# Mutating a minibinder against an ABC transporter ATP-binding protein

The target is an ABC transporter ATP-binding protein from Bacillota.

Target sequence: MYSLKQITKNYVNGKQITEVLKGIDLDIAEGDFLAIMGSSGAGKTTLINILTMIEDYDEGEISFFAKSFRKYKDKERDQYRKKDISIIFQDYNLIQEMTVEENAYLGVLLAESNAKELSFEEVVQQLNIKTLLNKYPDELSGGERQRVAIARSILNNSKCIFADEPTGALNKKNADILLEIFRKLNTDLEKTIVMVTHDPYVASYSNKFVYLKDGRIEKQLIKNDSQKKYYKEIISCLEKYDG

Starting binder sequence: QKFEEEKFEKFYERFSAKLERIRENFEDIINSGASKSEKRKLLFNIEELLAVFPDHPDYDKLKKLYEKLR

Computed backbone of the complex, before any changes:
């Protein structure tokens, strides 16, 4: 699905140049559930912004299904963000003037009509938002808002779901519910998921793991056994590389 | 199928009626000094609305707002 070769990114902040990505090599296959971990400022959000075409990169090559990002014209970039990917933000990004039903249904309106895997009613039921449909986002808890954002993403029927700290504002109970939803999307619907997190427990729900430190990938893991064993491998990685 | 088509039309009409107000609110957020993170999230919302409402009278204004943020 994605191939990244020696990706760099610098930011110019007044007179200062900050090197955020210093040569990223990464492959993401269809059906991967990839967790990206790293310390604060390691480049996690920058990497997701580049992959979602929110930000440009400086050097290296990125391809999506063997098509170089540099060959995408503006209309093709718009199509990529509209149809090929969806993004789940930590702070939900719901349209405040729209109800829960309208925010979720925006996914249906964006999707190609013949490619839907789940109906609006099925998604609403699975995410337990049926009783919320007539409410506005400011009437919801953080967990409820995040479930509405996920509903919109699922109904878009995109090829890859990007999640930027998706449990960061949730308590453990709501975080566990969300993570099981992602697991089912990955295992049952073969969705490709790329999740940024700082939490090794959250990362343990993935099947592929990378640790990002100072703009470089320091470690990659593939889940080969139980989630508990995988969690221990992730913890061992943090002990070695996280300061 | 007929039920889904009727539901689609109802949602489209409701969104269309709100689009000018939504665009005005987005414009207010930008003019009040939106952060980089807020601008990123607005870009995605604006792109979605542009994709859904290509024939809406407010389309050109929304597109200009999008180009200002890029």
């Amino acid at each position: 699905m994605y191939s990244l070769k020696q990706i760099t990114k610098n930011y110019v902040n007044g007179k200062q140049i900050t090197e955020v990505l210093k040569g990223i090599d990464l492959d993401i296959a269809e059906g991967d559930f990839l967790a990206i971990m790293g310390s604060s400022g390691a480049g996690k959000t920058t990497l997701i912004n580049i992959l979602t075409m929110i930000e440009d990169y400086d050097e290296g090559e990125i391809s999506f299904f063997a098509k170089s990002f540099r060959k995408y014209k503006d209309k093709e970039r718009d199509q990529y963000r509209k149809k090929d990917i969806s993004i789940i933000f930590q702070d939900y990004n719901l349209i405040q003037e729209m109800t829960v039903e309208e925010n979720a249904y925006l996914g249906v309106l964006l999707a190609e009509s013949n490619a839907k895997e789940l109906s609006f009613e099925e998604v609403v039921q699975q995410l337990n938002i049926k009783t919320l449909l007539n409410k506005y986002p400011d009437e919801l808890s953080g967990g409820e808002r995040q479930r509405v954002a996920i509903a919109r993403s699922i109904l878009n029927n995109s090829k890859c779901i990007f999640a930027d700290e998706p449990t960061g504002a949730l308590n453990k109970k709501n975080a566990d519910i969300l993570l099981e939803i992602f697991r089912k999307l990955n295992t049952d619907l073969e969705k490709t998921i790329v999740m940024v997190t700082h939490d090794p427990y959250v990362a343990s729900y993935s099947n592929k793991f990378v640790y990002l430190k100072d703009g470089r990938i320091e470690k990659q893991l593939i889940k080969n056994d139980s989630q508990k064993k995988y969690y221990k491998e992730i913890i061992s990685c943090l002990e070695k590389y996280d300061g | 199928q007929k039920f889904e088509e009727e539901k689609f039309e109802k949602f489209y009409e409701r969104f269309s009626a709100k689009l000018e107000r939504i665009r005005e609110n987005f414009e207010d957020i930008i003019n009040s000094g939106a952060s980089k993170s807020e601008k990123r999230k607005l870009l995605f919302n604006i792109e979605e609305l542009l994709a859904v409402f290509p024939d809406h009278p407010d389309y050109d204004k929304l597109k200009k707002l999008y180009e200002k943020l890029r």

All structures and binding effects described here come from computational prediction, not from laboratory measurement.

## Variant 1: lysine 7 to threonine, asparagine 45 to phenylalanine

In the binder's first helix, Lys7 lies against target Tyr105 and forms a salt bridge with Glu121. In its second helix, Asn45 hydrogen-bonds to target Asn93 and touches Ile95.

Predicted affinity is similar to that of the parent sequence (the best design so far), which is kept. Thr7 retains only the Tyr105 contact, while Phe45 covers target Asn93, Leu94 and Ile95. Added packing may offset the lost polar bonds.

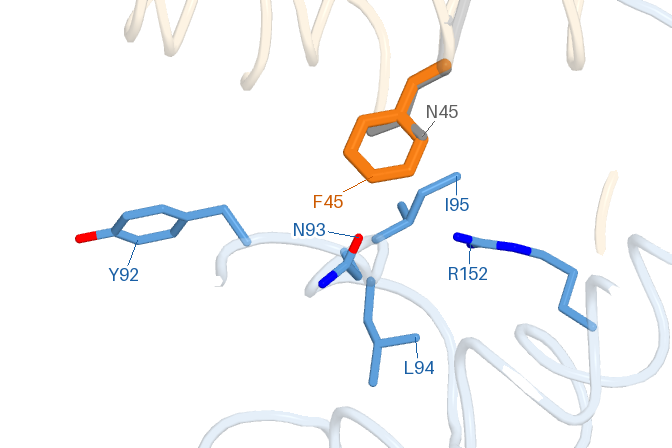
Asparagine 45 to phenylalanine near target Asn93, Leu94 and Ile95, with the old side chain gray, the new one orange and target residues blue. Each close-up shows one of several predicted models, with close polar atoms joined by dashes; a bond that most other predictions lack is treated as absent in the text.

## Variant 2: phenylalanine 26 to leucine, arginine 40 to phenylalanine, phenylalanine 44 to isoleucine, glutamate 47 to proline

Binder Phe26 grazes target Ile95. Arg40 bonds to target Asn49 and Asp164, Phe44 rests on target Ile54, Arg81, Ile87 and Phe89, and Glu47 pairs with target Arg81.

If we introduce these mutations, the model gives far looser binding, and we discard them. The binder has no reliable placement, so new contacts cannot be read. Proline may disrupt the second helix, though any of the four could contribute.

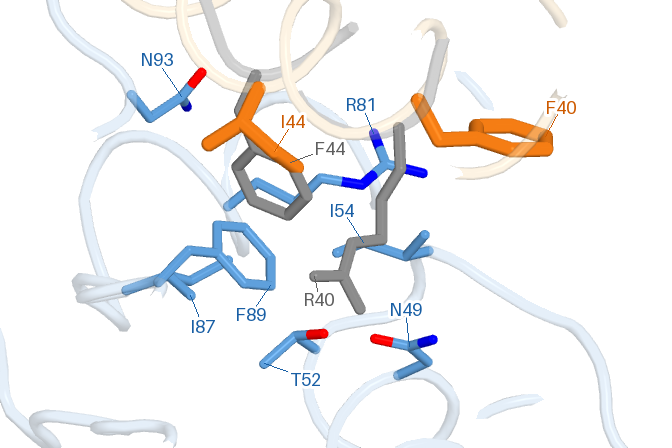
Phenylalanine 44 to isoleucine and arginine 40 to phenylalanine, with target Asn49, Ile54, Ile87 and Phe89.

## Variant 3: phenylalanine 8 to tyrosine, valine 52 to tyrosine

Binder Phe8 and Val52 meet target Leu109 from different helices, and Val52 also reaches Leu110.

When both mutations are applied, predicted binding weakens, so the parent sequence stays. Tyr8 only brushes target Tyr105, and Tyr52 keeps Leu109 but loses Leu110. Two bulky rings with polar tips may fit this leucine patch poorly.

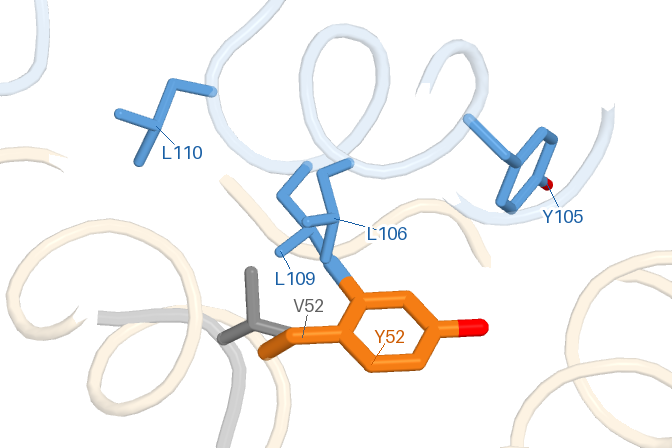
Valine 52 to tyrosine beside target Leu109 and Leu110.

## Variant 4: arginine 14 to histidine, asparagine 25 to tyrosine, glutamate 48 to valine, arginine 70 to glutamine

Binder Arg14 bridges target Glu101 and Glu102, and Asn25 hydrogen-bonds to target Glu97. Glu48 lies on target Leu106 and Leu110 and pairs with Arg152. The terminal Arg70 skims target Asp74.

The prediction places this variant below the parent sequence, and it is dropped. His14 hydrogen-bonds to target Glu102, Tyr25 hardly reaches Glu97, Val48 keeps only the leucines, and Gln70 has no lasting contact. The combined loss of polar bonds is a plausible cause.

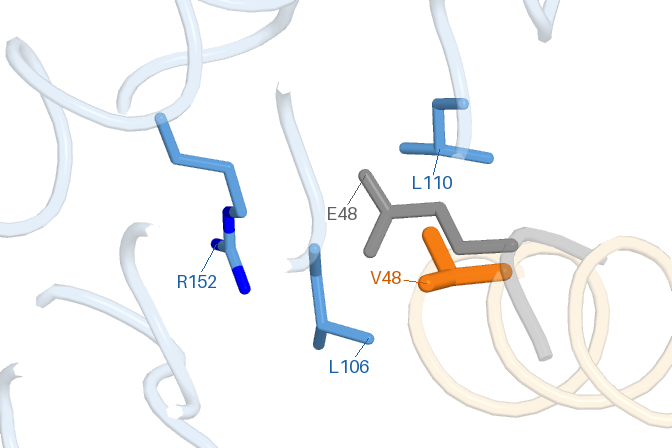
Glutamate 48 to valine among target Leu106, Leu110 and Arg152.

## Variant 5: tyrosine 12 to lysine, phenylalanine 15 to isoleucine

In the binder's first helix, Tyr12 makes no steady target contact, while Phe15 spans target Met98, Glu102, Leu106 and Leu109.

Predicted affinity is far higher, and this variant becomes the parent sequence. Ile15 touches just Met98 and Glu102, and Lys12 grazes Leu109. Binder Phe8 gains target Val108, while binder Glu48 loses its salt bridge. The contacts do not readily explain so large a gain. A smaller hydrophobic residue at 15 may let the helix seat better, but neither mutation is tested alone.

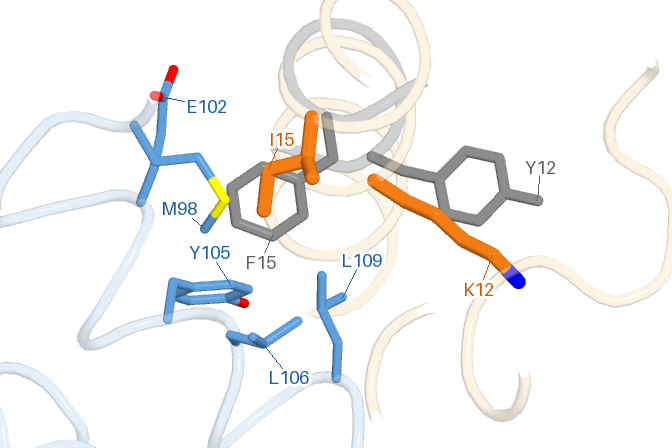
Phenylalanine 15 to isoleucine and tyrosine 12 to lysine, with target Met98, Glu102, Leu106 and Leu109.

## Variant 6: lysine 12 to threonine, isoleucine 22 to histidine, phenylalanine 26 to leucine, alanine 51 to valine

Binder Ile22 sits on a target loop, against Ile95, Glu97 and Met98. Lys12 and Phe26 lightly touch target Leu109 and Ile95, respectively, and Ala51 meets target Lys82.

With these mutations, we see much looser predicted binding and keep the parent sequence. His22 hydrogen-bonds to target Glu97 but loses Met98, and Leu26 loses contact. Thr12 changes little, and Val51 adds target Leu110. A polar ring between two hydrophobic target residues is one likely problem.

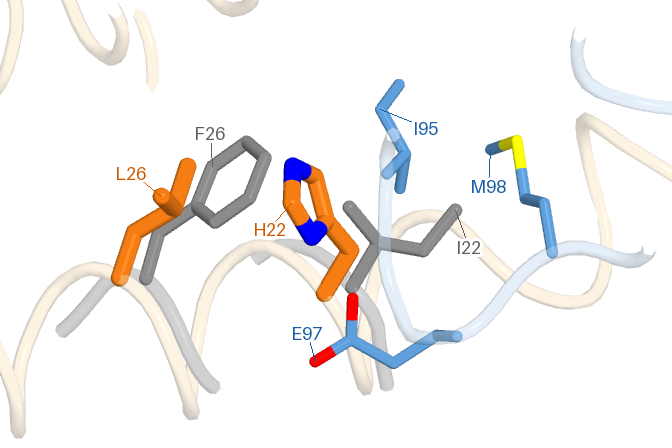
Isoleucine 22 to histidine and phenylalanine 26 to leucine near target Ile95, Glu97 and Met98.

## Variant 7: isoleucine 15 to glycine, phenylalanine 44 to methionine

Binder Ile15 contacts target Met98 and Glu102, and Phe44 now rests on target Ile87 and Phe89.

Once these are applied, modelled binding weakens sharply, and the variant is set aside. Met44 keeps both partners, whereas Gly15 keeps neither. Glycine is the likelier cause, since it removes packing and tends to destabilize helices.

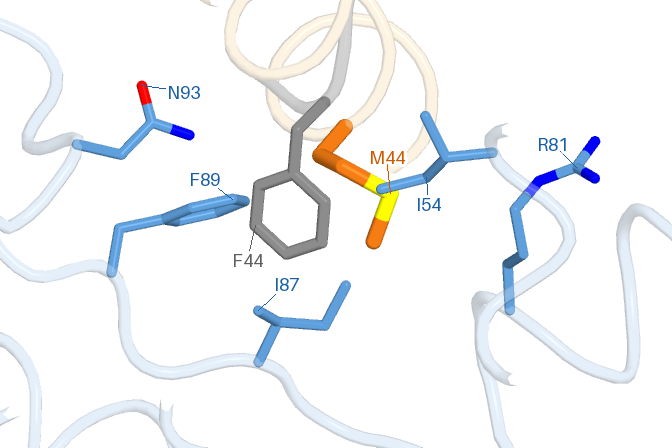
Phenylalanine 44 to methionine beside target Ile87 and Phe89.

## Variant 8: glutamate 4 to methionine, phenylalanine 8 to leucine, arginine 14 to leucine, isoleucine 22 to phenylalanine

Along the binder's first helix, Glu4 skims target Tyr105 and Phe8 covers target Val108, Leu109 and Glu112. Arg14 pairs with target Glu101 and Glu102, and Ile22 sits on target Ile95, Glu97 and Met98.

The model ranks this set far below the parent sequence, which stays. Met4 loses contact, Leu8 holds only target Leu109, and Leu14 scarcely reaches Glu102. Phe22 keeps the same partners. Leucine cannot bond to the glutamates and phenylalanine may crowd the loop, but the effects cannot be separated.

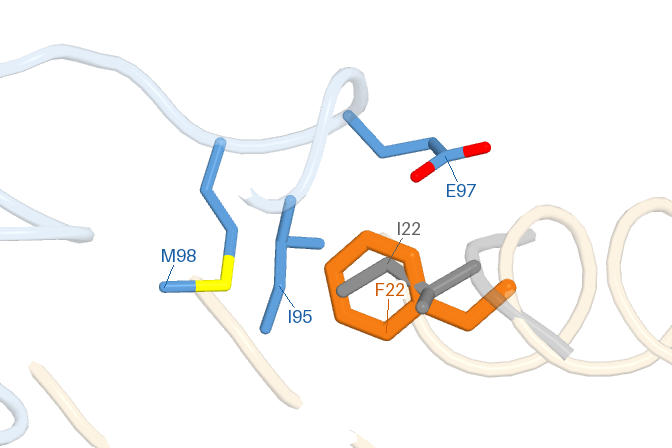
Isoleucine 22 to phenylalanine against target Ile95, Glu97 and Met98.

## Variant 9: lysine 12 to histidine, lysine 41 to tyrosine, phenylalanine 44 to methionine, asparagine 45 to glutamine

Binder Lys41 lies along target Phe89, Asp91 and Asn93, forming a salt bridge with Asp91. Lys12 grazes target Leu109, Phe44 meets target Ile87 and Phe89, and Asn45 contacts target Asn93 and Ile95.

Computed affinity is similar, so the parent sequence stands. Tyr41 still touches target Phe89 and Asp91, and Gln45 bonds to the Asn93 backbone. His12 and Met44 preserve the earlier contacts. Methionine seems tolerated at 44, which points further to glycine in variant 7.

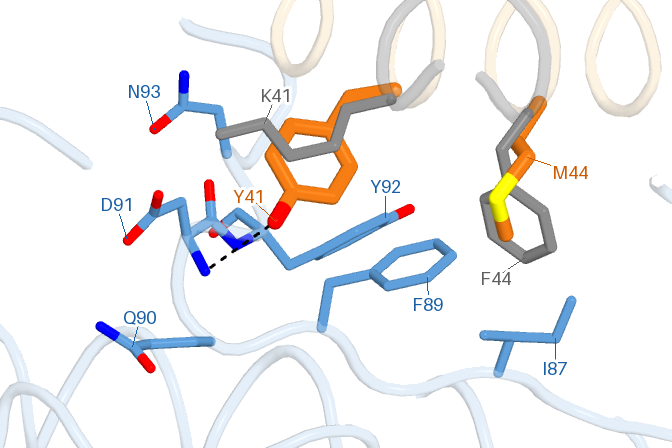
Lysine 41 to tyrosine and phenylalanine 44 to methionine, with target Ile87, Phe89, Asp91 and Asn93.

## Variant 10: arginine 14 to glutamine, leucine 49 to methionine

Binder Arg14 forms salt bridges with target Glu101 and Glu102, and Leu49 touches target Ile95.

If we make both mutations, predicted binding holds steady, and neither is adopted. Gln14 hydrogen-bonds to target Glu102, and Met49 reaches Leu106 as well as Ile95. A neutral hydrogen bond may suffice at 14, or the extra packing may compensate.

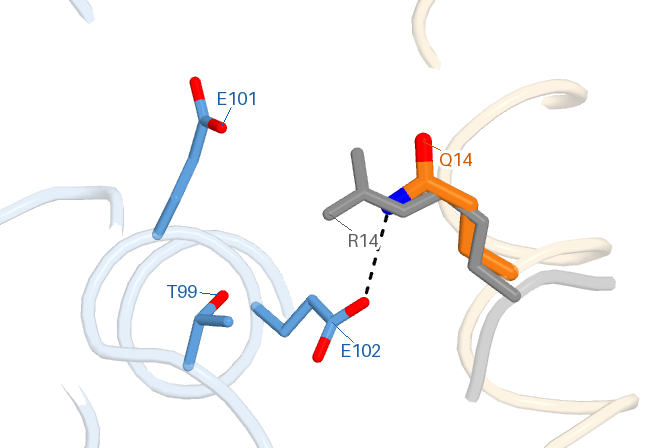
Arginine 14 to glutamine near target Glu101 and Glu102.

## Variant 11: phenylalanine 8 to aspartate, phenylalanine 44 to tyrosine, glutamate 47 to aspartate, glutamate 48 to histidine

Binder Phe8 covers target Val108, Leu109 and Glu112. In the second helix, Phe44 meets target Ile87 and Phe89, Glu47 pairs with target Arg81, and Glu48 lies on target Leu106 and Leu110.

With all four applied, binding is expected to strengthen, and this becomes the parent sequence. Asp8 hydrogen-bonds to target Tyr105 and still touches Leu109. Tyr44 keeps its packing and adds a hydrogen bond to the target Ile87 backbone. Asp47 retains the salt bridge, though near the like charge of target Asp78, and His48 rests on Leu110. Binder Asn45 gains bonds to target Arg152 and the Asn93 backbone. The new hydrogen bonds plausibly help, but the credit belongs to the set.

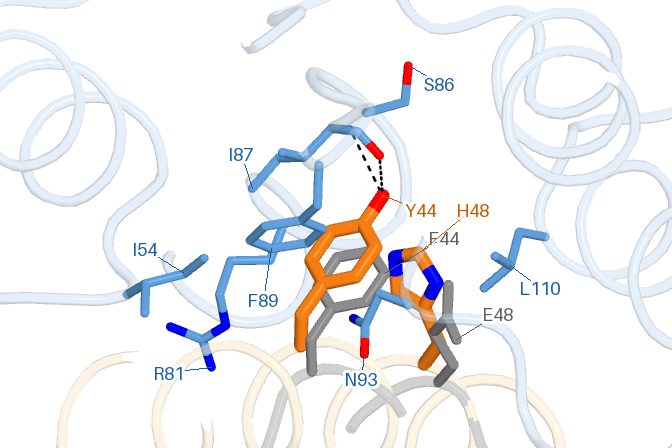
Phenylalanine 44 to tyrosine and glutamate 48 to histidine, with target Ile87, Phe89 and Leu110.

## Variant 12: arginine 14 to glutamine, phenylalanine 26 to leucine, arginine 40 to lysine, lysine 41 to tyrosine

Binder Arg14 pairs with target Glu101 and Glu102, and Phe26 brushes target Ile95. Arg40 now touches target Asn49 and Ile54, and Lys41 pairs with target Asp91.

The prediction puts this variant level with the parent sequence, which is retained. Gln14 again bonds to target Glu102, and Leu26 loses contact. Lys40 meets target Ile54 and Phe89, and Tyr41 covers Phe89, Asp91 and Asn93. The salt bridges at 14 and 41 appear dispensable.

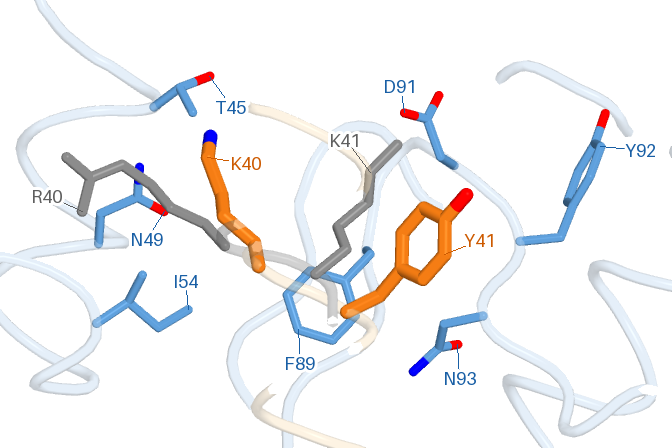
Lysine 41 to tyrosine and arginine 40 to lysine near target Ile54, Phe89, Asp91 and Asn93.

## Variant 13: phenylalanine 11 to methionine, lysine 41 to isoleucine

Binder Phe11 lies on target Glu101, Glu102 and Tyr105, and Lys41 on target Phe89, Asp91 and Asn93.

Predicted affinity is about the same, and we keep the parent sequence. Both new side chains keep those neighbors. Binder Asn45 loses its bonds to target Asn93, while binder Ser37 gains one to Asp91. Covering the surface may matter more here than a ring or a charge.

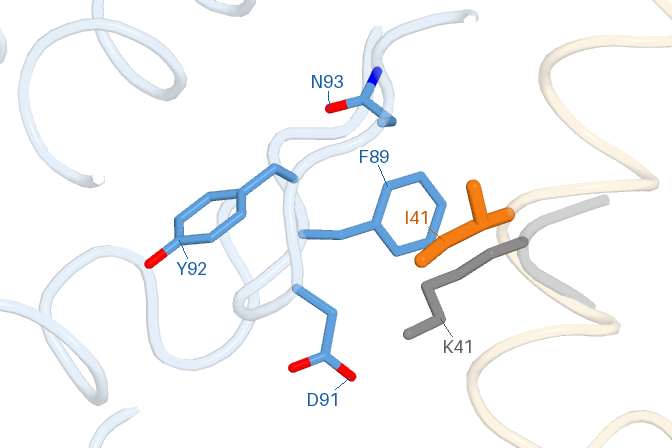
Lysine 41 to isoleucine beside target Phe89, Asp91 and Asn93.

## Variant 14: lysine 10 to leucine, leucine 62 to methionine

Binder Lys10, in the first helix, and Leu62, in the third, have no persistent target contact.

Introducing these gives steady modelled binding, and the parent sequence remains. Neither replacement engages the target, which probably explains the result.

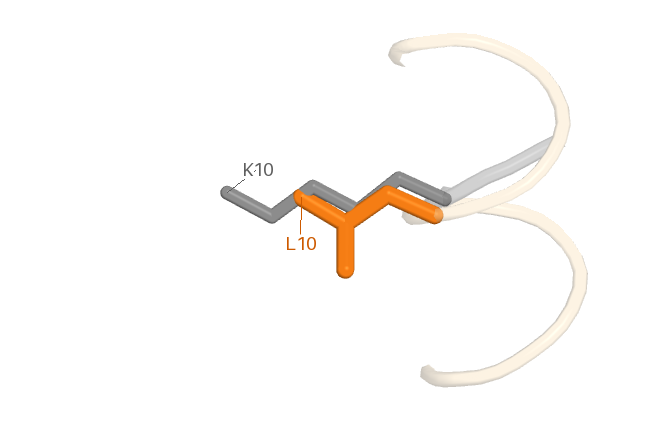
Lysine 10 to leucine, with no target residue near enough to draw.

## Variant 15: isoleucine 15 to phenylalanine, asparagine 25 to tyrosine, leucine 49 to tyrosine, tyrosine 66 to glutamate

Binder Ile15 contacts target Met98 and Glu102, and Asn25 bonds to target Glu97. Leu49 touches target Ile95, and Tyr66 skims target Arg81.

When these are applied, predicted binding weakens greatly, and the variant is dropped. Phe15 adds target Leu109, Tyr25 lies on Gln96 and Glu97 without the hydrogen bond, and Tyr49 shifts to Met98. Glu66 has no steady contact, and binder Ile22 loses target Ile95. Three larger side chains may crowd this region, consistent with the gain in variant 5.

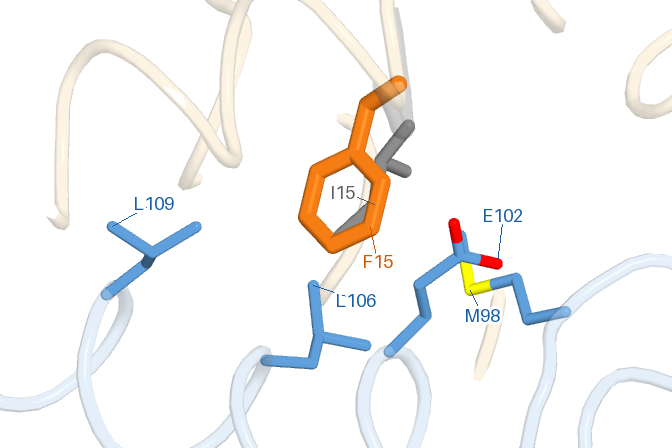
Isoleucine 15 to phenylalanine among target Met98, Glu102, Leu106 and Leu109.

## Variant 16: asparagine 25 to threonine, lysine 36 to glutamine

Binder Asn25 hydrogen-bonds to target Glu97, and Lys36 lightly touches target Tyr11 and Glu55.

The model places this pair level with the parent sequence, so it is not carried forward. Thr25 preserves the hydrogen bond, and Gln36 gives up only marginal contacts. A small donor seems sufficient at 25.

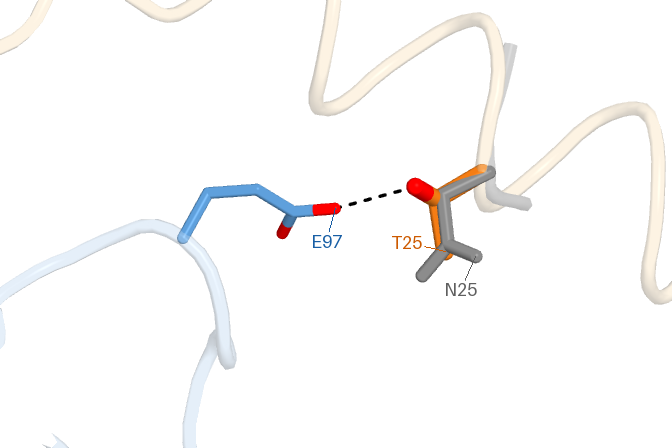
Asparagine 25 to threonine beside target Glu97.

## Variant 17: lysine 36 to tyrosine, arginine 40 to lysine

Binder Lys36 grazes target Tyr11 and Glu55, and Arg40 rests on target Asn49 and Ile54.

Computed affinity is similar, and the parent sequence is kept. Tyr36 lies against target Glu55 and hydrogen-bonds to it, while Lys40 keeps only Ile54. Gain and loss may cancel, or both may be minor.

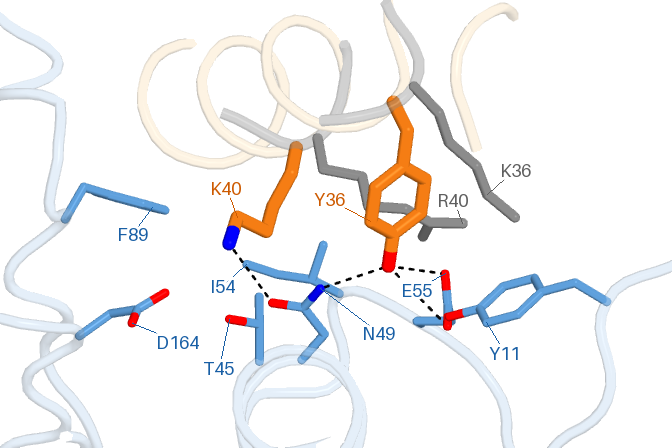
Arginine 40 to lysine and lysine 36 to tyrosine, with target Asn49, Ile54 and Glu55.

## Final design and target preferences

The best design is variant 11, which includes the mutations of variant 5. Its predicted binding is far better than that of the starting binder, with a confidently modelled interface.

Final binder sequence: QKFEEEKDEKFKERISAKLERIRENFEDIINSGASKSEKRKLLYNIDHLLAVFPDHPDYDKLKKLYEKLR

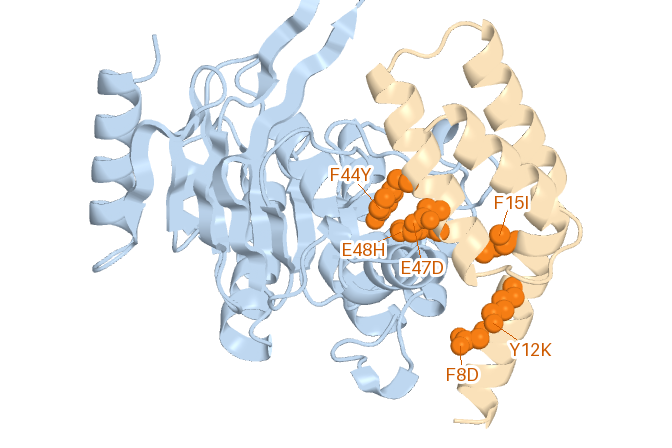
The final complex, with the target pale blue, the binder pale orange and side chains that differ from the start as orange spheres.

The binder's first two helices carry the interface. These preferences are inferences, since every variant combines mutations.

On the first helix, the predictions favor moderately sized hydrophobic residues at 15 and 22, with isoleucine at both against target Met98. Phenylalanine or methionine suits 11, against target Tyr105, and aspartate at 8 can hydrogen-bond to that tyrosine. Arginine or glutamine at 14 and a small donor at 25 suit target Glu102 and Glu97. Binder Lys18 also bonds to both residues but is never varied.

On the second helix, the predictions favor tyrosine at 44, which both packs against target Ile87 and bonds to its backbone. It comes with aspartate at 47 for target Arg81 and histidine at 48 against Leu110. Asn45 bonds to target Asn93 and Arg152, and aliphatic residues at 49 and 52 cover target Ile95, Leu109 and Leu110. Binder positions 36 and 41 accept varied side chains.

The predictions argue against glycine at 15, proline within the second helix, and rings at 15, 22, 25, 49 or 52, although each is seen only alongside other mutations.